The starting design is a 120-residue nanobody modeled against the plasmid stabilization system protein ParE from Prolixibacter. All structures and effects on binding described here are computed estimates, and none has been tested by experiment.

Target sequence: MTQRKVILTPKAENEFSQLRKFLSGEWSPRVGTNLERKIDWLLEELVQNPESFPTTTSGDYHVARPGRTTSVFFTFDDREICIQSIVDTRLNPKVNNS

Starting nanobody: EVQLAESGGGLVEPGGSLRLSCAASGRYFVILSMGWGRQAPGKQRELVATISFTGFTDYVDSVKGRFTISRDNAKNTVYLQMNSLKPEDTAVYYCNAKAVTPSGKKENSWGQGTQVTVSS

Predicted starting complex, target first:
């Protein structure tokens, strides 16, 4: 029985917000739209088989890669899939200046 | 299934502002996108603003720069801040949600609507 809901941690919400602003500001809207579609497909896959995604080396998280530069880390139990973090290498290559 | 409850409509003068809210409840796995459509008398409903699960927004040209959509995923609530309102914005505004149900099926839901009237 798949009765789970998807939730975001506050950390993940902030990371998505930063990524969204970066892609909209520094990249074209098309890049943001492509990532959005891949996230939607990831969410649809999670309803069925979250356990099929590989774990991190520590075993603490499952990891999904909806795009070439993007990793989404999550945990799950019988009731929830909790998106813990998103990391994108496009944000990493330089110092984040306000 | 997803149930949607709108609020915040009303009567306002041209140039004024309103903020619409919509809360989603019911049975869903995830709400992929939320948005607002509007329908003026005698016209077809048009989707005017959407926001994805990850916060990406889209607007029709006629409202860009005036309307701002936002979403609180923890509350499954979407907001539409409408500024610089014009008489042509007069319509019933409907909340929209596209969701994945616990069985994995996609569901497109609309609320009951809230009237926005812009008139001097």
């Amino acid at each position: 029985m798949t009765q789970r809901k998807v939730i975001l941690t506050p950390k993940a919400e902030n990371e998505f917000s930063q990524l969204r602003k970066f892609l909209s500001g520094e990249w074209s809207p098309r890049v943001g739209t492509n990532l959005e579609r891949k996230i939607d497909w990831l969410l649809e896959e999670l309803v069925q088989n979250p356990e099929s995604f590989p774990t991190t080396t520590s075993g603490d998280y499952h990891v999904a890669r909806p795009g070439r530069t993007t990793s989404v880390f999550f945990t799950f139990d019988d009731r929830e899939i909790c998106i813990q973090s998103i990391v994108d290498t496009r944000l990493n290559p330089k110092v984040n200046n306000s | 299934e997803v149930q949607l409850a709108e609020s915040g409509g009303g009567l306002v003068e041209p140039g004024g502002s309103l903020r619409l809210s919509c809360a989603a409840s019911g049975r869903y796995f995830v709400i992929l996108s939320m948005g607002w459509g509007r329908q003026a008398p005698g016209k077809q409903r048009e989707l005017v603003a959407t926001i994805s699960f990850t916060g990406f927004t889209d607007y029709v040209d006629s409202v860009k720069g005036r309307f701002t959509i936002s979403r609180d995923n923890a509350k499954n609530t979407v907001y539409l801040q409408m500024n610089s309102l014009k008489p042509e914005d007069t319509a019933v505004y409907y909340c929209n949600a596209k969701a994945v149900t616990p069985s994995g099926k996609k569901e497109n839901s609309w609320g009951q609507g809230t009237q926005v009237t812009v008139s001097s």

Residues are numbered sequentially along each chain, not by an antibody scheme. The nanobody's CDR1 lies along a strand near the target's N-terminus, where its Phe29 pairs backbone to backbone with target Val6. In CDR2, Phe53 rests on the target's Val6, Leu8 and Leu43, while positions 54 to 56 meet the helical surface around target Arg20. From CDR3, Val100 touches target Val47 and Lys106 forms a salt bridge with target Glu44. Each mutant of the nanobody is compared with the reference, the best design so far, which is initially this one.

The first mutant changes arginine 27 to glutamine and phenylalanine 29 to leucine, and predicted binding is about the same. Gln27 loses the hydrogen bond to target Gln3. Leu29 keeps the backbone pairing and the contact with target Val47, but gives up the ring's packing against Arg4, Val6, Leu46 and Ile81, which suggests that the ring is dispensable. The reference stays.

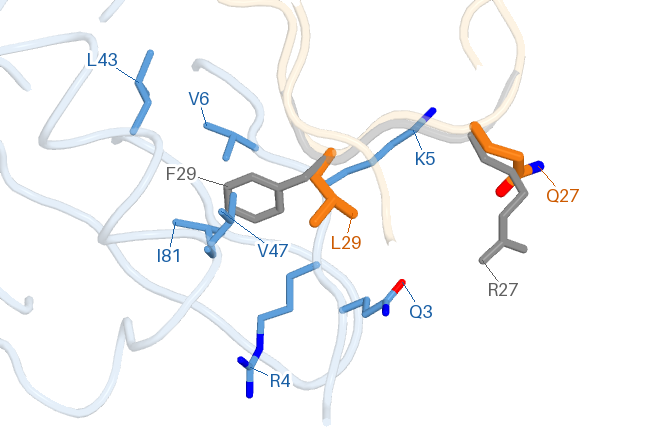
Leu29 and Gln27 near target Gln3, Val6 and Val47, with old side chains in gray, new ones in orange and target residues in blue. Dashes in these pictures mark polar contacts in a single prediction; only those that persist from model to model count as bonds in the text.

With phenylalanine 29 to aspartate and leucine 32 to phenylalanine, the nanobody is predicted to bind more weakly. Asp29 retains the backbone pairing but covers less hydrophobic surface. Leu32 sat against the target's Asp40 and Leu43, which the larger Phe32 only grazes, and the binder's Thr54 loses contact with target Ile39. Either mutation could be responsible, and neither is kept.

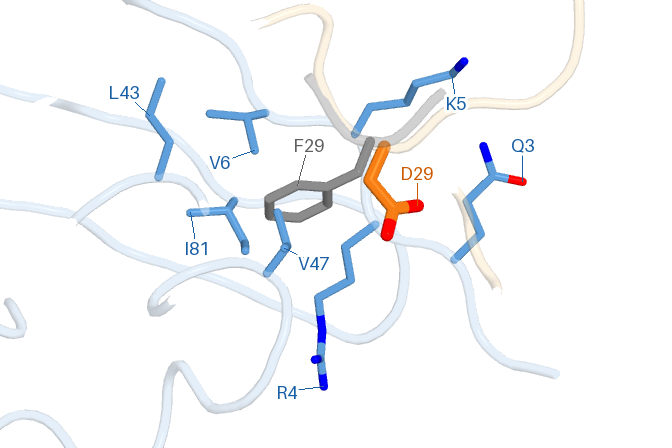
Phenylalanine 29 to aspartate, beside target Arg4, Val6 and Val47.

Proline 102 to leucine and glycine 104 to isoleucine, both in CDR3, give a mutant that scores far below the reference and has no reliable modeled placement. The original residues only brush the target around Val47, so lost contacts explain little. Proline and glycine may instead help shape the loop.

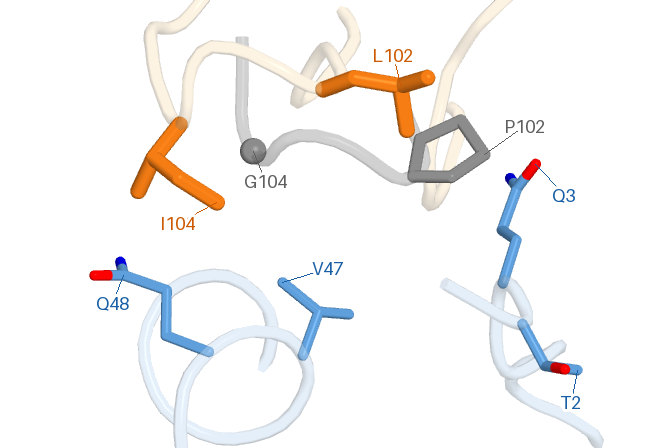
Leu102 and Ile104, with target Thr2, Gln3, Val47 and Gln48.

The next mutant combines arginine 27 to tyrosine, phenylalanine 29 to aspartate and phenylalanine 56 to tryptophan, and is predicted to bind more tightly. Tyr27 makes only slight contact where arginine had a hydrogen bond, but Asp29 adds a hydrogen bond to the backbone of target Arg4. Trp56 keeps the contacts with the target's Arg20, Gly32 and Glu36, and its larger ring also reaches Leu23. Since Asp29 appeared in a weaker mutant too, its value may depend on its companions. This mutant becomes the reference.

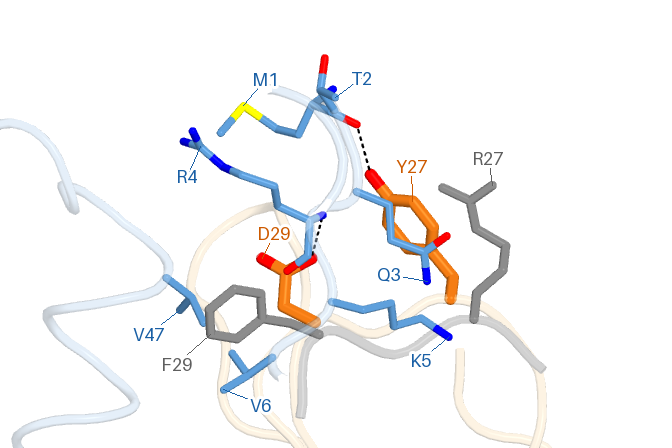
Asp29 and Tyr27, with the target's Met1 through Val6 and Val47.

Predicted binding is much weaker after leucine 32 to valine and tryptophan 56 to glutamine, and the complex cannot be modeled with confidence. Valine shortens the side chain facing target Asp40 and Leu43, while glutamine removes the broad ring lying over Arg20 and Leu23. Loss of that cover is a plausible cause, though it is not tested alone.

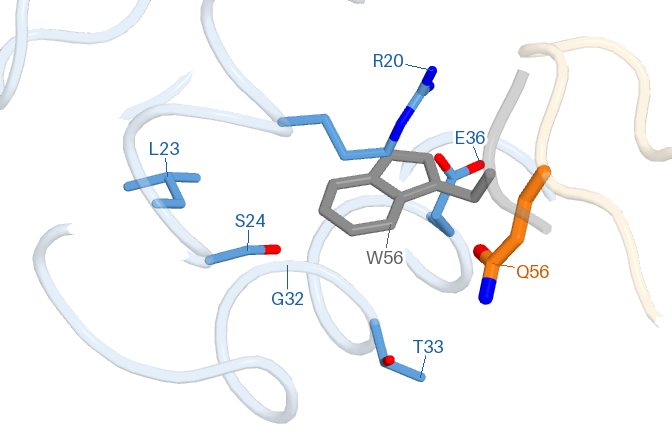
Tryptophan 56 to glutamine, near target Arg20, Leu23, Gly32 and Glu36.

A mutant carrying valine 30 to histidine and phenylalanine 53 to tryptophan is expected to be a far weaker binder, with no dependable position on the target. Both original side chains lie against the target's Val6 and Leu43. A polar imidazole and a bulkier indole may fit this shared hydrophobic patch poorly.

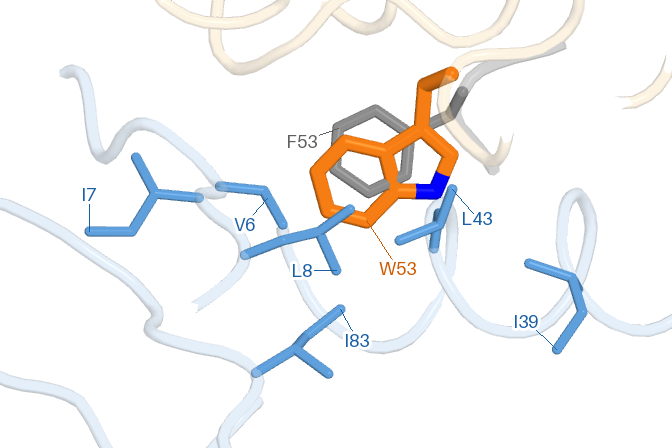
Phenylalanine 53 to tryptophan, laid onto the reference's pose near target Val6, Leu8 and Leu43.

Glycine 26 to tryptophan, tyrosine 28 to tryptophan and phenylalanine 53 to histidine together score far below the reference, leaving the binding geometry uncertain. The first two add bulk beside the target's Gln3 and Lys5, where Tyr28 made a backbone hydrogen bond and side-chain contact, respectively. The third puts a polar ring among hydrophobic residues. Any of them could disturb the fit.

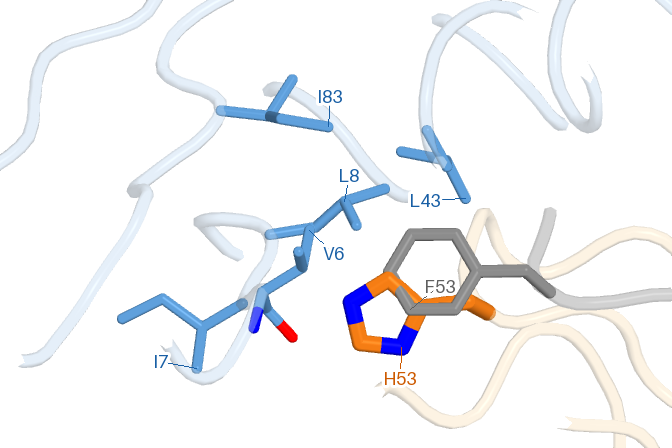
Phenylalanine 53 to histidine, with target Val6, Leu8, Leu43 and Ile83.

When tyrosine 28 to phenylalanine is paired with leucine 32 to serine, predicted binding is stronger. Phe28 keeps the backbone hydrogen bond to target Gln3 and trades packing on Lys5 for a backbone bond to it. Ser32 replaces leucine's packing with a hydrogen bond to target Asp40, and a small hydroxyl plausibly suits that carboxylate better. The binder's Phe53 also reaches target Ile83, and its Val100 meets target Glu44. Both mutations pass into the new reference.

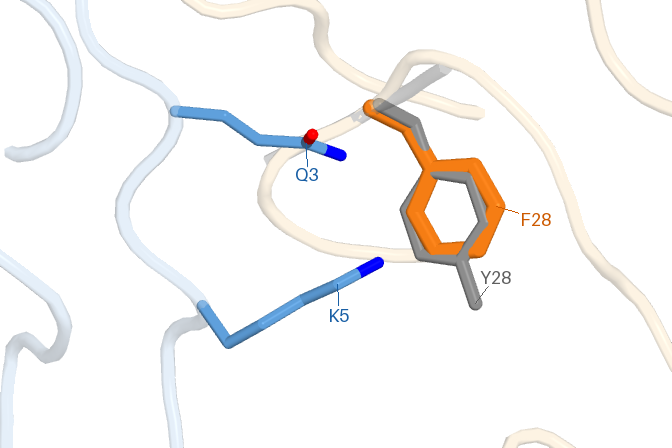
Tyrosine 28 to phenylalanine, beside target Gln3 and Lys5.

Aspartate 29 to tryptophan, phenylalanine 53 to valine and lysine 106 to asparagine yield a mutant predicted to bind far more weakly, for which no trustworthy arrangement emerges. It gives up the carboxylate that bonds to the backbone of target Arg4, the ring on the hydrophobic patch, and the charge that pairs with target Asp40 and Glu44. These losses cannot be weighed separately.

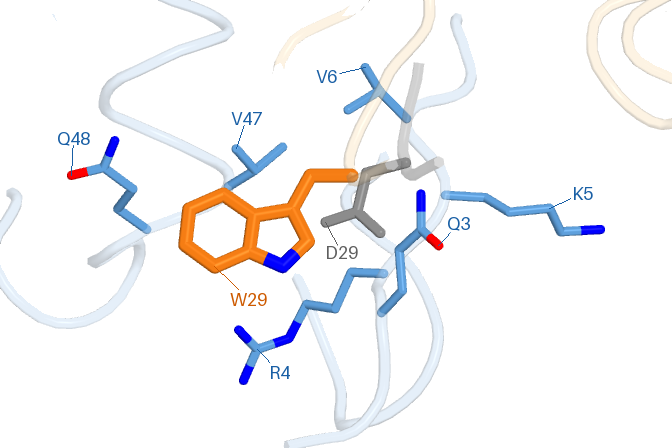
Aspartate 29 to tryptophan, near target Arg4, Val6 and Val47.

Another mutant joins aspartate 29 to phenylalanine, phenylalanine 53 to leucine and threonine 101 to glycine. It scores far below the reference and lacks a well-defined bound structure. Phe29 was accommodated in the starting design, and Thr101 hardly meets target Val47. Suspicion therefore falls on Leu53, which is hydrophobic but lacks the flat ring, although glycine could also loosen CDR3.

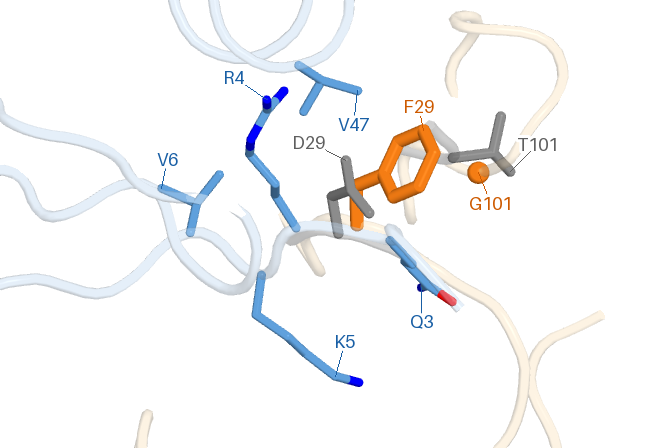
Phe29 and Gly101, with the target's Gln3 through Val6 and Val47.

A much weaker binder is expected from serine 32 to tyrosine with phenylalanine 53 to tryptophan, and its placement is unresolved. Tyrosine replaces the compact donor to target Asp40 with a long aromatic group, while tryptophan enlarges the ring beside target Leu43. Crowding is a reasonable inference.

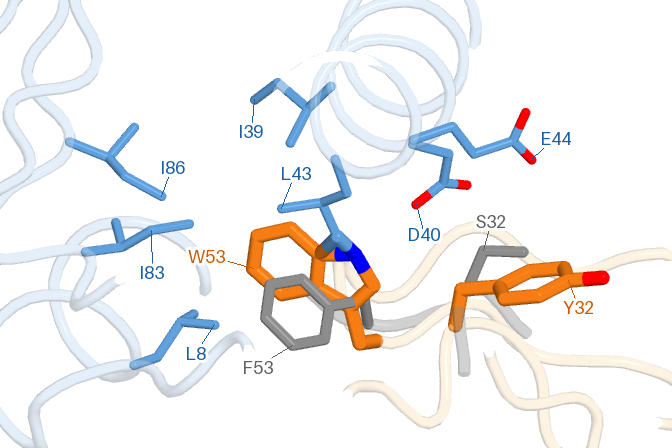
Trp53 and Tyr32, near target Leu8, Asp40, Leu43 and Ile83.

Phenylalanine 53 to isoleucine with glycine 55 to glutamate makes predicted binding far weaker, and the model settles on no convincing complex. Branched isoleucine may not reproduce the ring's fit on the hydrophobic patch. Gly55 bonded to target Arg20 through its backbone, and glutamate adds a negative charge whose interactions cannot be read from so uncertain a structure.

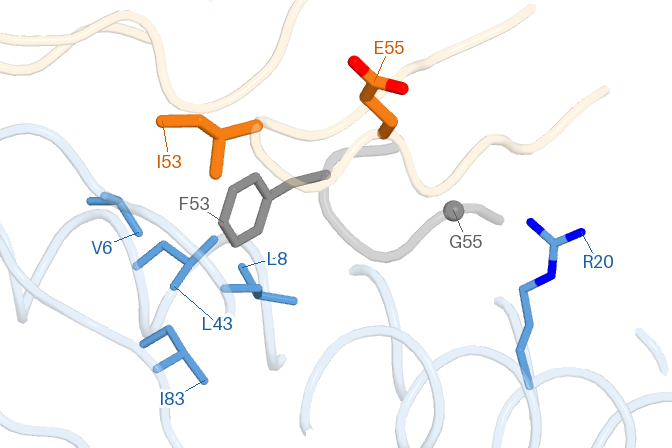
Ile53 and Glu55, with target Val6, Leu8, Arg20 and Leu43.

The mutant with valine 30 to methionine and serine 52 to threonine also scores far below the reference. Met30 extends beyond the target's Val6 and Leu43 to Glu44 and Val47, but the binder's Phe28 loses its backbone bond to Lys5, and its Asp29 no longer packs against Gln3 and Arg4. Thr52 touches target Asp40 instead of hydrogen bonding to Glu36. The added bulk seems to displace more useful interactions than it creates.

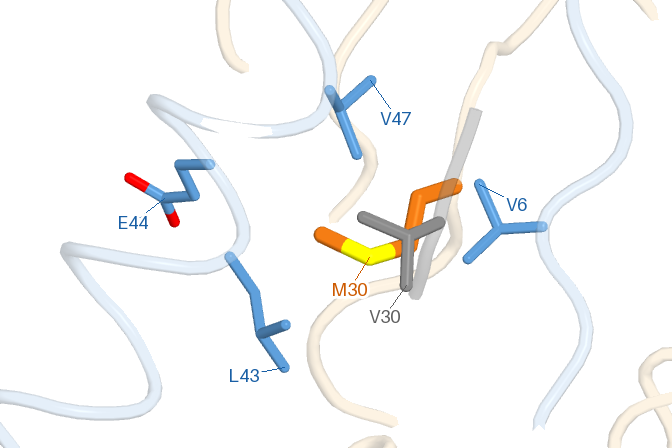
Valine 30 to methionine, among target Val6, Leu43, Glu44 and Val47.

With glycine 55 to arginine and valine 100 to isoleucine, the nanobody is predicted to bind more tightly. Arg55 preserves the backbone bond to target Arg20 and adds a salt bridge with Glu13, an acid that might also have repelled glutamate at this position. Ile100 keeps valine's contacts with target Glu44 and Val47, and its extra carbon brings Leu43 within reach. The binder's Phe53 exchanges contact with target Ile83 for Ile7. Both mutations may contribute, and both are carried forward as the reference.

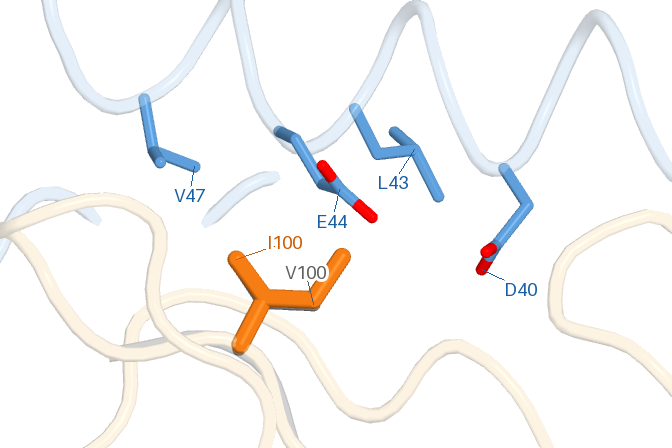
Valine 100 to isoleucine, beside target Leu43, Glu44 and Val47.

Predicted binding becomes much weaker with tyrosine 27 to leucine, threonine 54 to valine and isoleucine 100 to leucine. Leu27 lets go of target Gln3, and Leu100 no longer reaches Leu43. Val54 still touches target Phe16 and gains Leu8, but lacks the hydroxyl that bonded to Glu36 and loses the backbone bond to Arg20. The binder's Phe28, Asp29 and Ser32 lose hydrogen bonds too, and new contacts by its Trp56 apparently do not compensate.

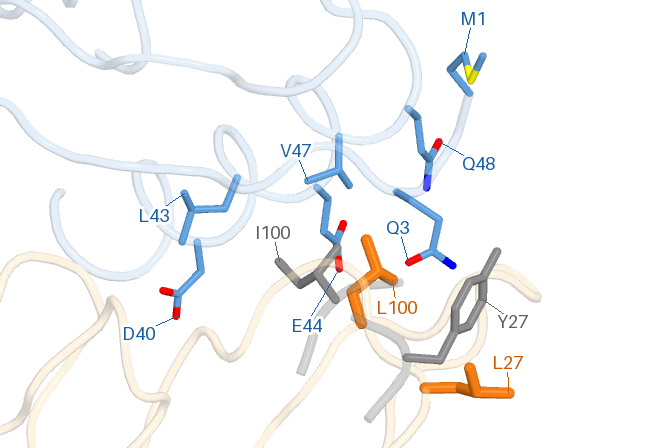
Leu100 and Leu27, with target Gln3, Leu43, Glu44 and Val47.

Tyrosine 27 to arginine, serine 52 to proline and glycine 104 to phenylalanine produce a mutant that scores far below the reference and cannot be placed reliably. Arg27 forgoes the ring's contact with target Gln3, but was tolerated at the start. Likelier causes are proline, which removes the hydrogen bond to target Glu36 and constrains CDR2, and the added bulk at 104, where glycine just skirts the target's helix.

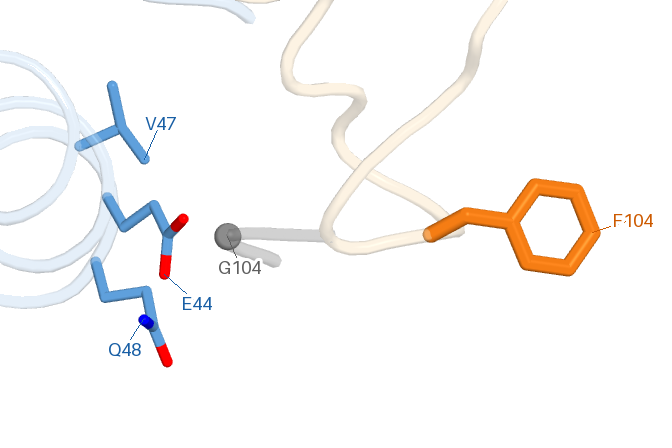
Glycine 104 to phenylalanine, laid onto the reference's pose near target Glu44, Val47 and Gln48.

A mutant with phenylalanine 53 to proline and threonine 54 to isoleucine is expected to be a far weaker binder, and its orientation is uncertain. It removes both the ring on the hydrophobic patch and the hydroxyl that bonds to target Glu36, and proline may also distort the loop.

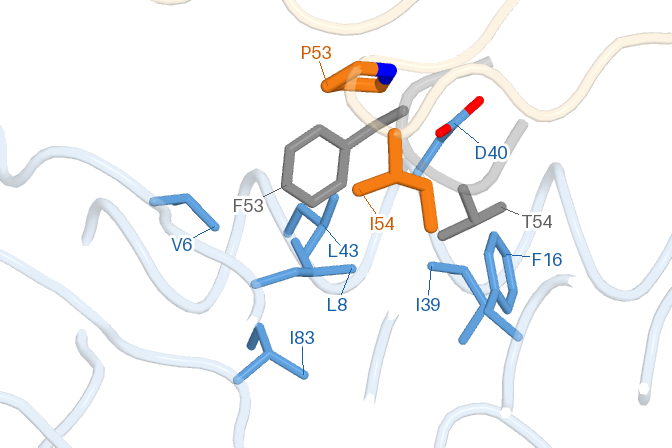
Ile54 and Pro53, near target Val6, Leu8, Phe16 and Leu43.

The best design overall is thus the reference that introduced Arg55 and Ile100, and it also carries Tyr27, Phe28, Asp29, Ser32 and Trp56. It is predicted to bind far more tightly than the starting design, and its interface is modeled with confidence.

Final nanobody: EVQLAESGGGLVEPGGSLRLSCAASGYFDVISSMGWGRQAPGKQRELVATISFTRWTDYVDSVKGRFTISRDNAKNTVYLQMNSLKPEDTAVYYCNAKAITPSGKKENSWGQGTQVTVSS

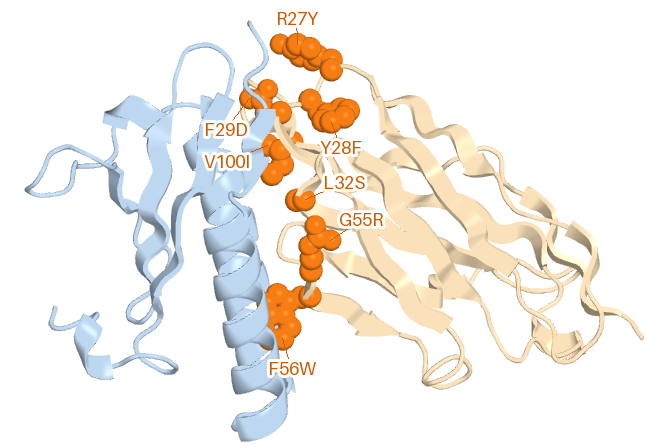
The final complex, with the target in pale blue, the nanobody in pale orange and side chains that differ from the start as orange spheres.

For this target, the predictions favor a hydrophobic center bordered by well-matched polar groups. The binder's Phe53 and Val30 cover the patch around target Val6 and Leu43, with Ile100 extending the cover to Val47 and Trp56 lying over Arg20 and Leu23. Every mutant that replaces Phe53 has far weaker predicted binding, although each carries other mutations. CDR1 is best kept paired through its backbone with the target between Gln3 and Val6, where Asp29 can add a side-chain hydrogen bond.

The target's acids call for small hydroxyl groups and positive charges: Ser32 for Asp40, Ser52 and Thr54 for Glu36, Arg55 for Glu13, and Lys106 for Asp40 and Glu44. With the caution that no mutation is tested alone, the predictions argue against replacing Phe53, adding bulk at binder positions 30, 32 or 104, removing the ring at 56, or giving up the hydrogen bonds made by Ser52 and Thr54.